The starting design was a 90-residue minibinder that rested its second and fourth helices against its target, a conserved virulence factor B-like winged helix domain-containing protein. All the structures and outcomes here came from computation, and none was measured in an experiment.

Target sequence: MTLQQKILSHFATYDNFNPDDVVEVFGVSKTHAKSTLSRLKKKGKIEMESWGIWRVVEPQLHLTVVERKKEILEEQFELLARLNEQSDDPREIEDRIKLMIRLANQF

Starting binder: SLSAPLQIVKNKFNQGKAEKAFDLLFDAVFFGKEPVDFEDPEVYDLTSSVLSKGPKEDLKMFRDAAVENLDTKSKSYKKLKKLIDAALAQ

Predicted complex (target, then binder):
């Protein structure tokens, strides 16, 4: 894997990162890290949130299979919770809670 | 005249912090809001000084970033290319 792909995959789960994080994780020089970030920025794969602070664009595209599965299961758990907030039926609420417990056991 | 980011580069360079000056120069050139004008003699001279202290591997990465990100047909870029090539040649 290229350094570009490694940065995208590693930092996809982070809210943000900076060039020093790239240096620490991958053991590259700061100039190498920043040169690689300039390429990713030009391709639109990262964006600068504030000076020196970066974020991966569309991070779901860079998650591993395991991370993608976890993200999907968490979204389903949250959906079930929202549906229970909108329900007045105790049976529906109980059924969704049972499903939410099963999902939580997969985290 | 030097912009605020480039004045900071100059200050760090004059303090003997050549590595920091190089790092900040990279930011000003490639991540700054406004293009750096290497036809300005003050910018040209500062850049020459900072790049002359850069390790060869860092200079190669600066060169590659310049080719990829700057307008390579501009007079400003041609001035920068001359400085990069000179620093790599020493």
């Amino acid at each position: 894997m290229t350094l570009q792909q490694k940065i995208l995959s590693h930092f996809a789960t982070y809210d943000n990162f900076n060039p020093d994080d790239v240096v620490e994780v991958f053991g590259v020089s700061k100039t190498h890290a920043k040169s690689t970030l300039s390429r990713l920025k030009k391709k639109g794969k990262i964006e600068m949130e504030s000076w020196g602070i970066w974020r991966v664009v569309e991070p779901q595209l860079h998650l591993t299979v395991v991370e993608r599965k976890k993200e999907i299961l968490e979204e389903q758990f949250e959906l079930l919770a929202r549906l229970n907030e909108q329900s007045d039926d105790p049976r529906e609420i109980e059924d969704r809670i049972k499903l939410m417990i099963r999902l939580a056991n997969q985290f | 005249s030097l912009s605020a980011p480039l004045q900071i580069v100059k200050n760090k360079f004059n303090q003997g912090k050549a590595e920091k000056a190089f790092d900040l120069l990279f930011d000003a050139v490639f991540f700054g809001k406004e293009p750096v004008d290497f036809e300005d003699p003050e910018v040209y001279d500062l850049t020459s000084s900072v790049l002359s202290k850069g390790p060869k591997e860092d200079l190669k990465m600066f060169r590659d970033a310049a080719v990829e990100n700057l307008d390579t047909k501009s007079k400003s870029y041609k001035k920068l290319k001359k400085l990069i090539d000179a620093a790599l040649a020493q």

From binder helix 2, Asp23 and Asp27 formed salt bridges with the target's Lys34, while Phe26 and Phe31 packed around it. From helix 4, Asp58 hydrogen-bonded to the target's Thr31, Met61 lay against Thr31 and His32, and Glu68 paired with Arg39. Each mutant was built on and compared with the best design so far, called the reference, and every swap was in the binder.

The first mutant, Asn14Lys, changed a helix 1 residue with no lasting contact with the target. Here was the deal with this variant: it was predicted to bind about the same. The lysine found no steady partner either, which probably explained why its charge mattered so little. The starting design remained the reference.

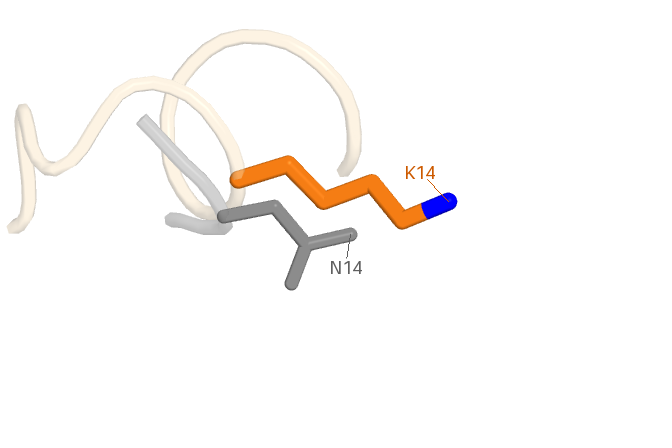
Asn14Lys, with the old side chain in gray and the new one in orange; target residues, blue in the close-ups, were too distant to be drawn here. The close-ups each come from a single predicted structure, whose polar contacts are dashed; the description keeps to bonds found in a majority of the models.

Asp23Trp replaced one of the helix 2 aspartates paired with the target's Lys34. In the prediction, this swap disfavored binding. The mutant could not be placed on the target with confidence, so its contacts were unknown, but trading a small acid for a bulky neutral ring necessarily gave up the salt bridge.

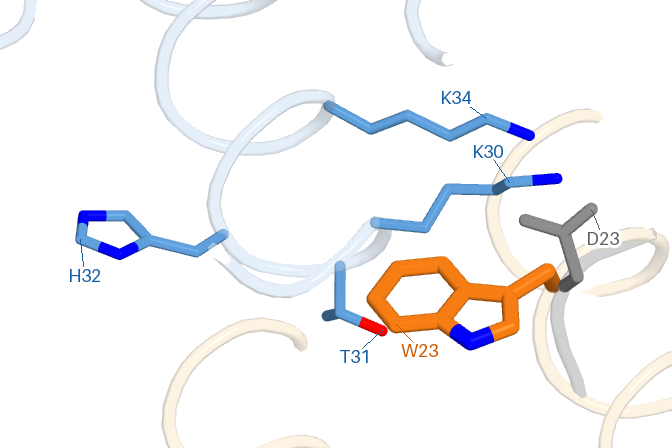
Asp23Trp laid onto the reference's pose, with target Lys30, Thr31, His32 and Lys34.

Phe31Tyr added a hydroxyl to a helix 2 ring nestled among the target's Lys34, Ser38, Lys41, Met48, Trp51 and Trp54. The short version: worse predicted binding. No reliable binding arrangement emerged. A hydroxyl needs both room and a hydrogen-bond partner, and this partly greasy pocket may have offered neither.

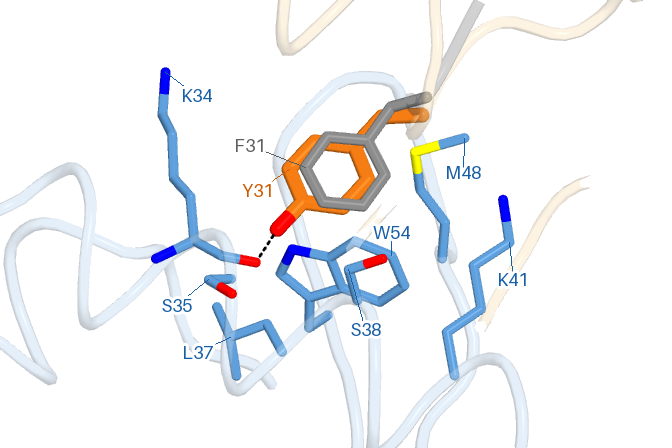
Phe31Tyr among target Lys34, Ser35, Leu37, Ser38, Lys41, Met48 and Trp54.

Asp23Asn returned to the salt bridge with the target's Lys34, this time with a neutral amide of nearly the same shape. This variant was computed to bind worse, and its position on the target was uncertain. Since a close mimic lost ground just as tryptophan had, the missing negative charge was a likelier common cause than bulk.

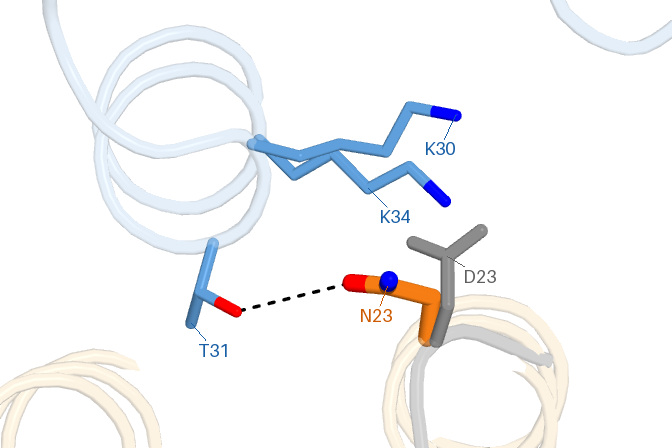
Asp23Asn beside target Lys30, Thr31 and Lys34.

Asp27Pro altered the other acid paired with the target's Lys34, one that also leaned on Trp51. This swap in the binding region was predicted to work against binding. The modelled complex was too uncertain to read. Proline removes the charge and lacks the backbone hydrogen that holds a helical turn together, so either effect could have contributed.

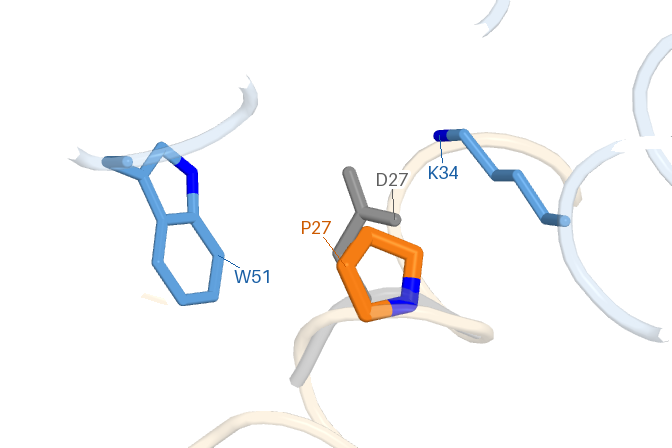
Asp27Pro laid onto the reference's pose, with target Lys34 and Trp51.

Ala65Arg put a long, positive side chain on helix 4, where alanine had only grazed the target's Ser35 and Ser38. In short, no real change in binding was expected. The arginine packed against the target's Ser35 and Arg39, but that brought like charges together, and binder Lys20 also came close to target Lys30. Elsewhere, binder Asp27 and Met61 gained packing on Lys34 and Ser35 respectively, while Glu68 lost its packing on Arg39. Gains and penalties may have cancelled, and the swap was not kept.

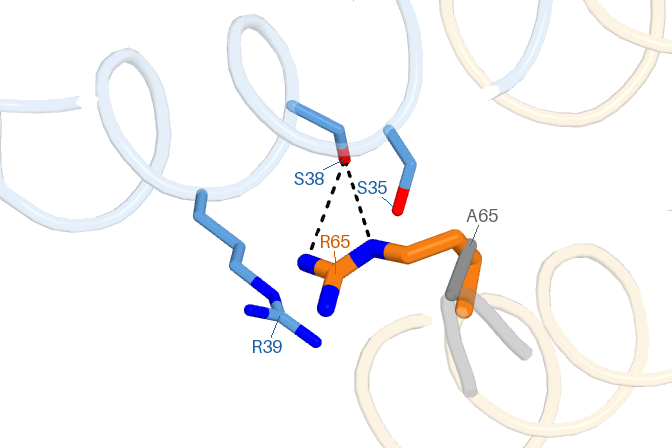
Ala65Arg facing target Ser35, Ser38 and Arg39.

Met61His exchanged the flexible helix 4 side chain lying on the target's Thr31 and His32 for a compact, polar ring. Here was the deal with this one: it was predicted to bind far better. Histidine kept both packing partners and added a hydrogen bond, involving the backbone, to the target's Ser35. Binder Phe22 also settled against Thr31, and Asp58 gained a hydrogen bond to the target's Ser29. A flat ring may have seated the helix more snugly on this polar patch. This mutant became the reference.

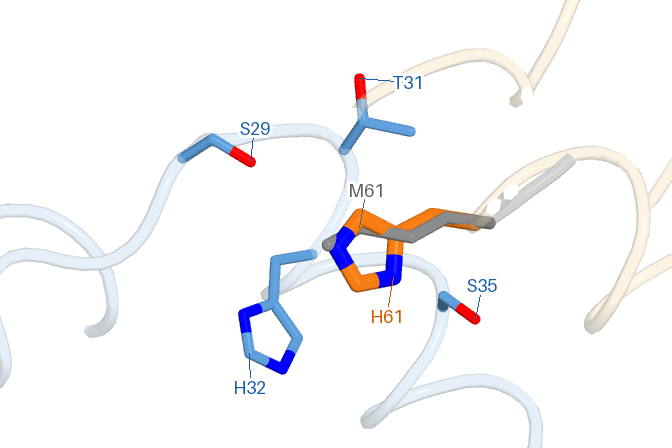
Met61His with target Ser29, Thr31, His32 and Ser35.

Further along helix 4, Asn69Thr replaced an amide that hydrogen-bonded to the target's Ser38. The swap favored binding in the model. In place of that bond, threonine packed against the target's Ser38, Arg39 and Lys42, although the recently gained contacts of binder Phe22 with Thr31 and Asp58 with Ser29 disappeared. Arginine and lysine have long hydrocarbon stems, which plausibly suited threonine's methyl group. The reference now carried Met61His+Asn69Thr.

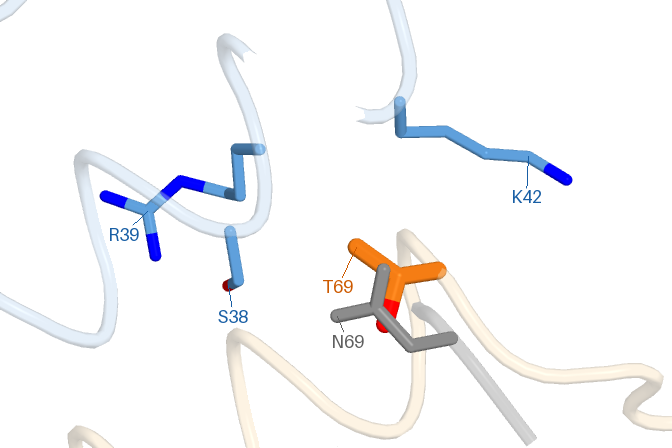
Asn69Thr with target Ser38, Arg39 and Lys42.

Phe30Glu introduced an acid on helix 2, where the ring had just brushed the target's Ser38. The short version: predicted binding stayed about level. Glutamate hydrogen-bonded to Ser38 and packed against it, but binder Phe31 lost contact with the target's Leu37, and Glu68 lost its salt bridge to Arg39. The local gain seemed to be paid for elsewhere, and phenylalanine stayed.

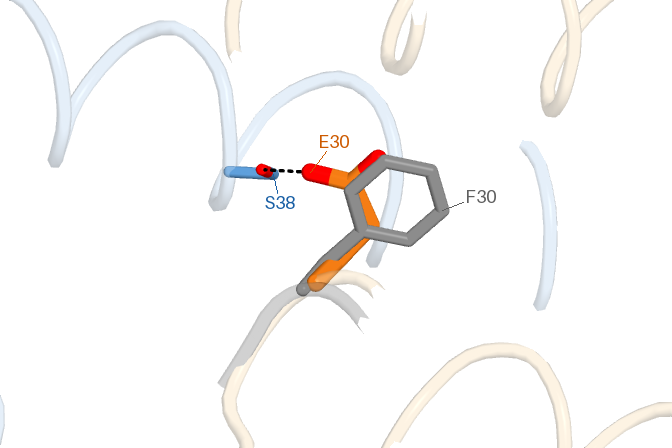
Phe30Glu next to target Ser38.

His61Ala trimmed to a methyl group the residue that lay on the target's Thr31 and His32 and bonded to Ser35. This variant was expected to bind worse. Alanine still touched Thr31 and kept the backbone hydrogen bond to Ser35, but no longer reached His32. A new backbone hydrogen bond between binder Asp23 and target Lys34 did not make up the difference. That suggested the ring's own packing mattered, beyond the bond to Ser35.

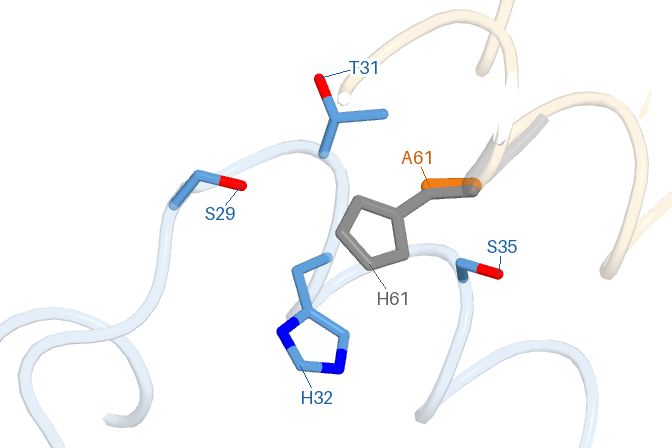
His61Ala with target Ser29, Thr31, His32 and Ser35.

Phe26Asn put a small amide in place of the helix 2 ring spanning the target's Thr31, Lys34 and Ser35. This swap was computed to disfavor binding. Asparagine made only glancing contact with Lys34, though binder Phe30 now rested on the target's Ser38. The likely cost was the broad surface that phenylalanine had laid across the target helix.

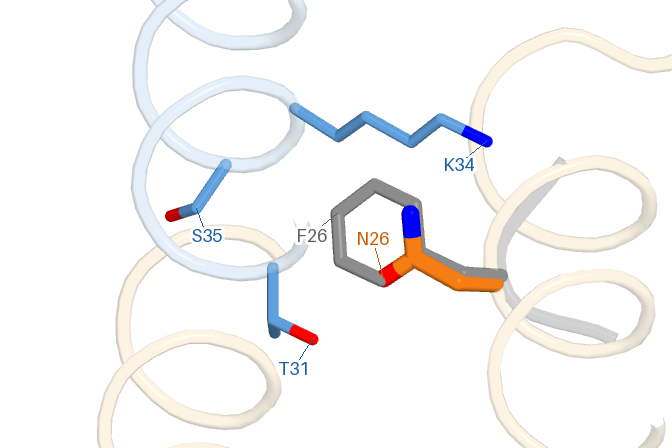
Phe26Asn with target Thr31, Lys34 and Ser35.

Asp27Gln made the residue touching the target's Lys34 and Trp51 longer and neutral. In brief, predicted binding was far worse. There was no trustworthy placement from which to read contacts. Glutamine is comfortable in helices, so the backbone disruption possible with proline was a poor explanation here. What both swaps shared was the loss of a short acid beside a lysine.

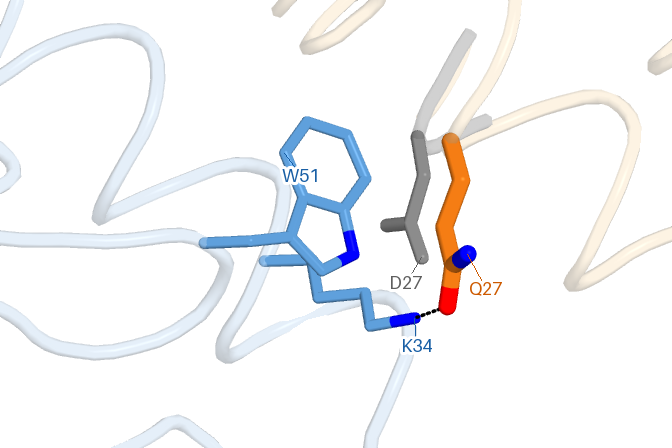
Asp27Gln with target Lys34 and Trp51.

Ile8Lys traded a hydrophobic residue for a charged one at a helix 1 position that did not steadily touch the target. The deal here was that modelled binding came out about the same. The lysine also stayed out of the interface, presumably leaving it little to influence, and the reference was unchanged.

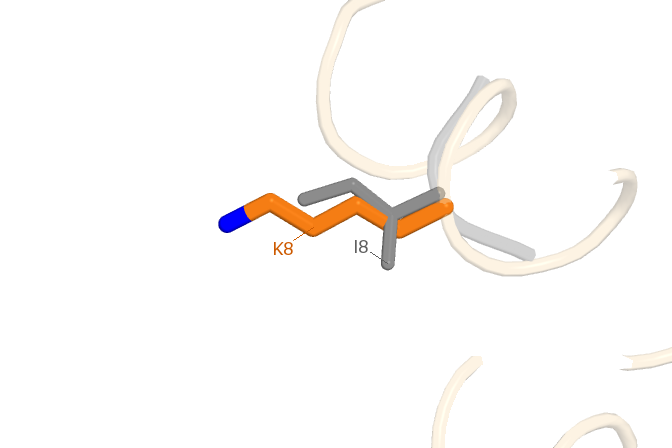
Ile8Lys, with no target residue near enough to draw.

Asp27Lys reversed the charge of the aspartate that paired with the target's Lys34 and rested on Trp51. The swap strongly disfavored binding in the prediction. The mutant had no dependable fit on the target, but repulsion from Lys34 was a reasonable suspect. Given that neutral glutamine had also fared far worse, losing the attraction may have been damaging enough.

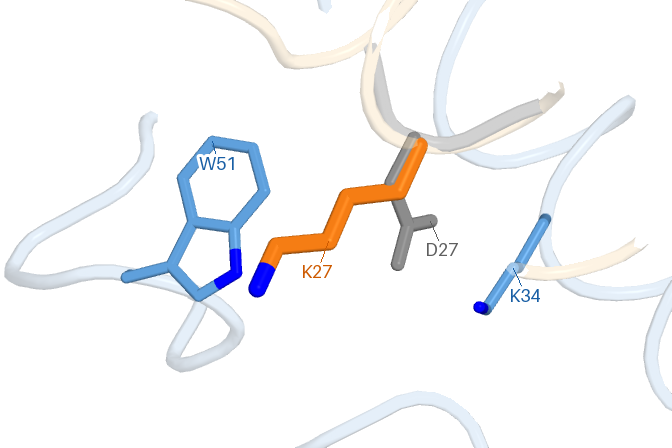
Asp27Lys with target Lys34 and Trp51.

Ala65Thr enlarged a helix 4 residue that, in this reference, sat against the target's Ser35. The short version: weaker binding was predicted. Threonine hydrogen-bonded to Ser35, and binder His61 gained packing there too, so the contacts did not explain the decline. Size alone was an unlikely cause, since arginine had been tolerated in the starting design. Branching close to the backbone may have been awkward at this particular spot.

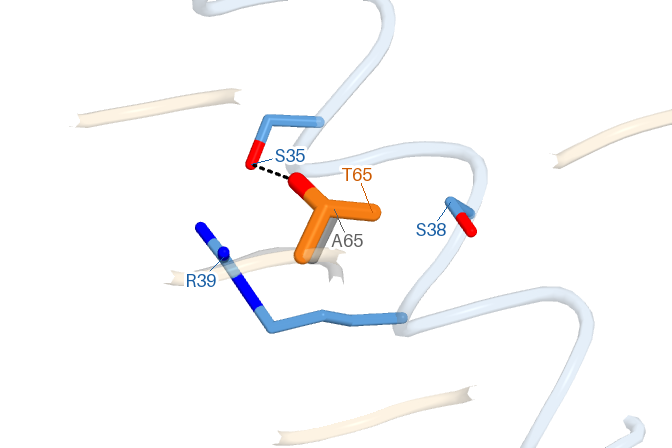
Ala65Thr facing target Ser35, Ser38 and Arg39.

His61Tyr placed a larger ring where histidine met the target's Thr31, His32 and Ser35. This variant was predicted to bind about as well as the reference. Tyrosine preserved the packing on Thr31 and His32 and the backbone bond to Ser35, and added a hydrogen bond to His32 without evident benefit. Alongside methionine and alanine, this pointed to an aromatic ring as the useful feature. Histidine was retained.

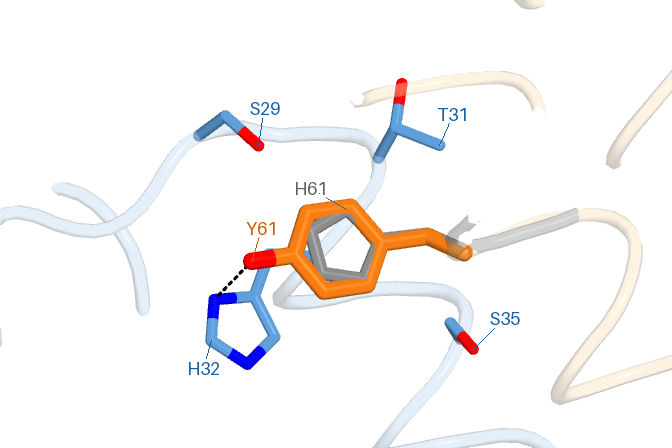
His61Tyr with target Ser29, Thr31, His32 and Ser35.

Ser48Lys changed a helix 3 residue that had no stable partner on the target. Its computed influence on binding was neutral. Lysine made no lasting contact either, probably because the position lay outside the binding face, and the swap was left behind.

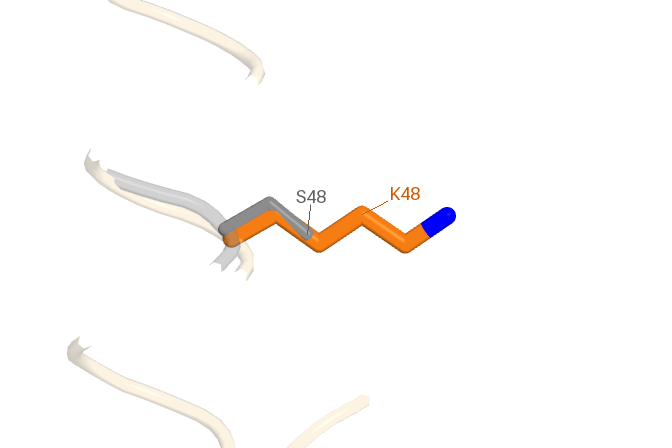
Ser48Lys, with no target residue near enough to draw.

The best design overall was Met61His+Asn69Thr, which was predicted to bind far better than the start and had a confidently modelled interface.

Final binder: SLSAPLQIVKNKFNQGKAEKAFDLLFDAVFFGKEPVDFEDPEVYDLTSSVLSKGPKEDLKHFRDAAVETLDTKSKSYKKLKKLIDAALAQ

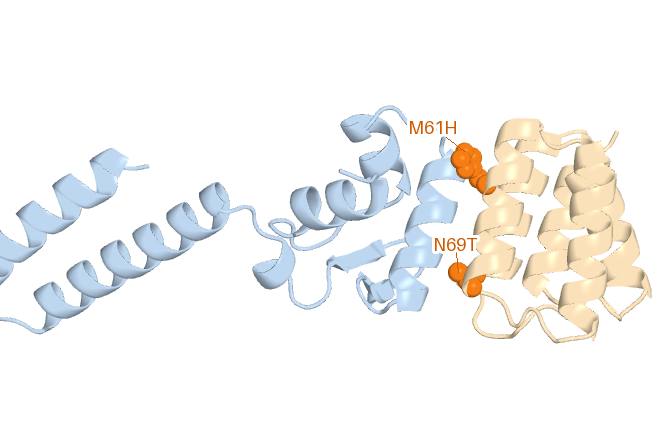
The final complex, with the target in pale blue, the binder in pale orange, and the Met61His and Asn69Thr side chains as orange spheres.

Taken together, the predictions favored a binder that met the target's positively charged helix with acids and covered it with rings. On binder helix 2, that meant aspartates at 23 and 27 flanking the target's Lys34, with Asp23 also reaching Lys30 in the final design. It also meant Phe26 lying across the target helix, and Phe31 tucked against the target's Leu37, Met48, Trp51 and Trp54.

On binder helix 4, the predictions preferred histidine or tyrosine at 61 against the target's Thr31 and His32, and threonine over asparagine at 69 against Ser38, Arg39 and Lys42. Alanine was sufficient at 65. Binder Asp58 and Glu68 supplied polar links to the target's Thr31 and Arg39, though neither was tested by a swap.

The changes to avoid, by these predictions, were removing either helix 2 acid that paired with Lys34, giving up the rings at 26 or 61, adding a hydroxyl at 31 and putting threonine at 65. Lysines away from the interface made little difference, and an extra hydrogen bond was no guarantee of better predicted binding.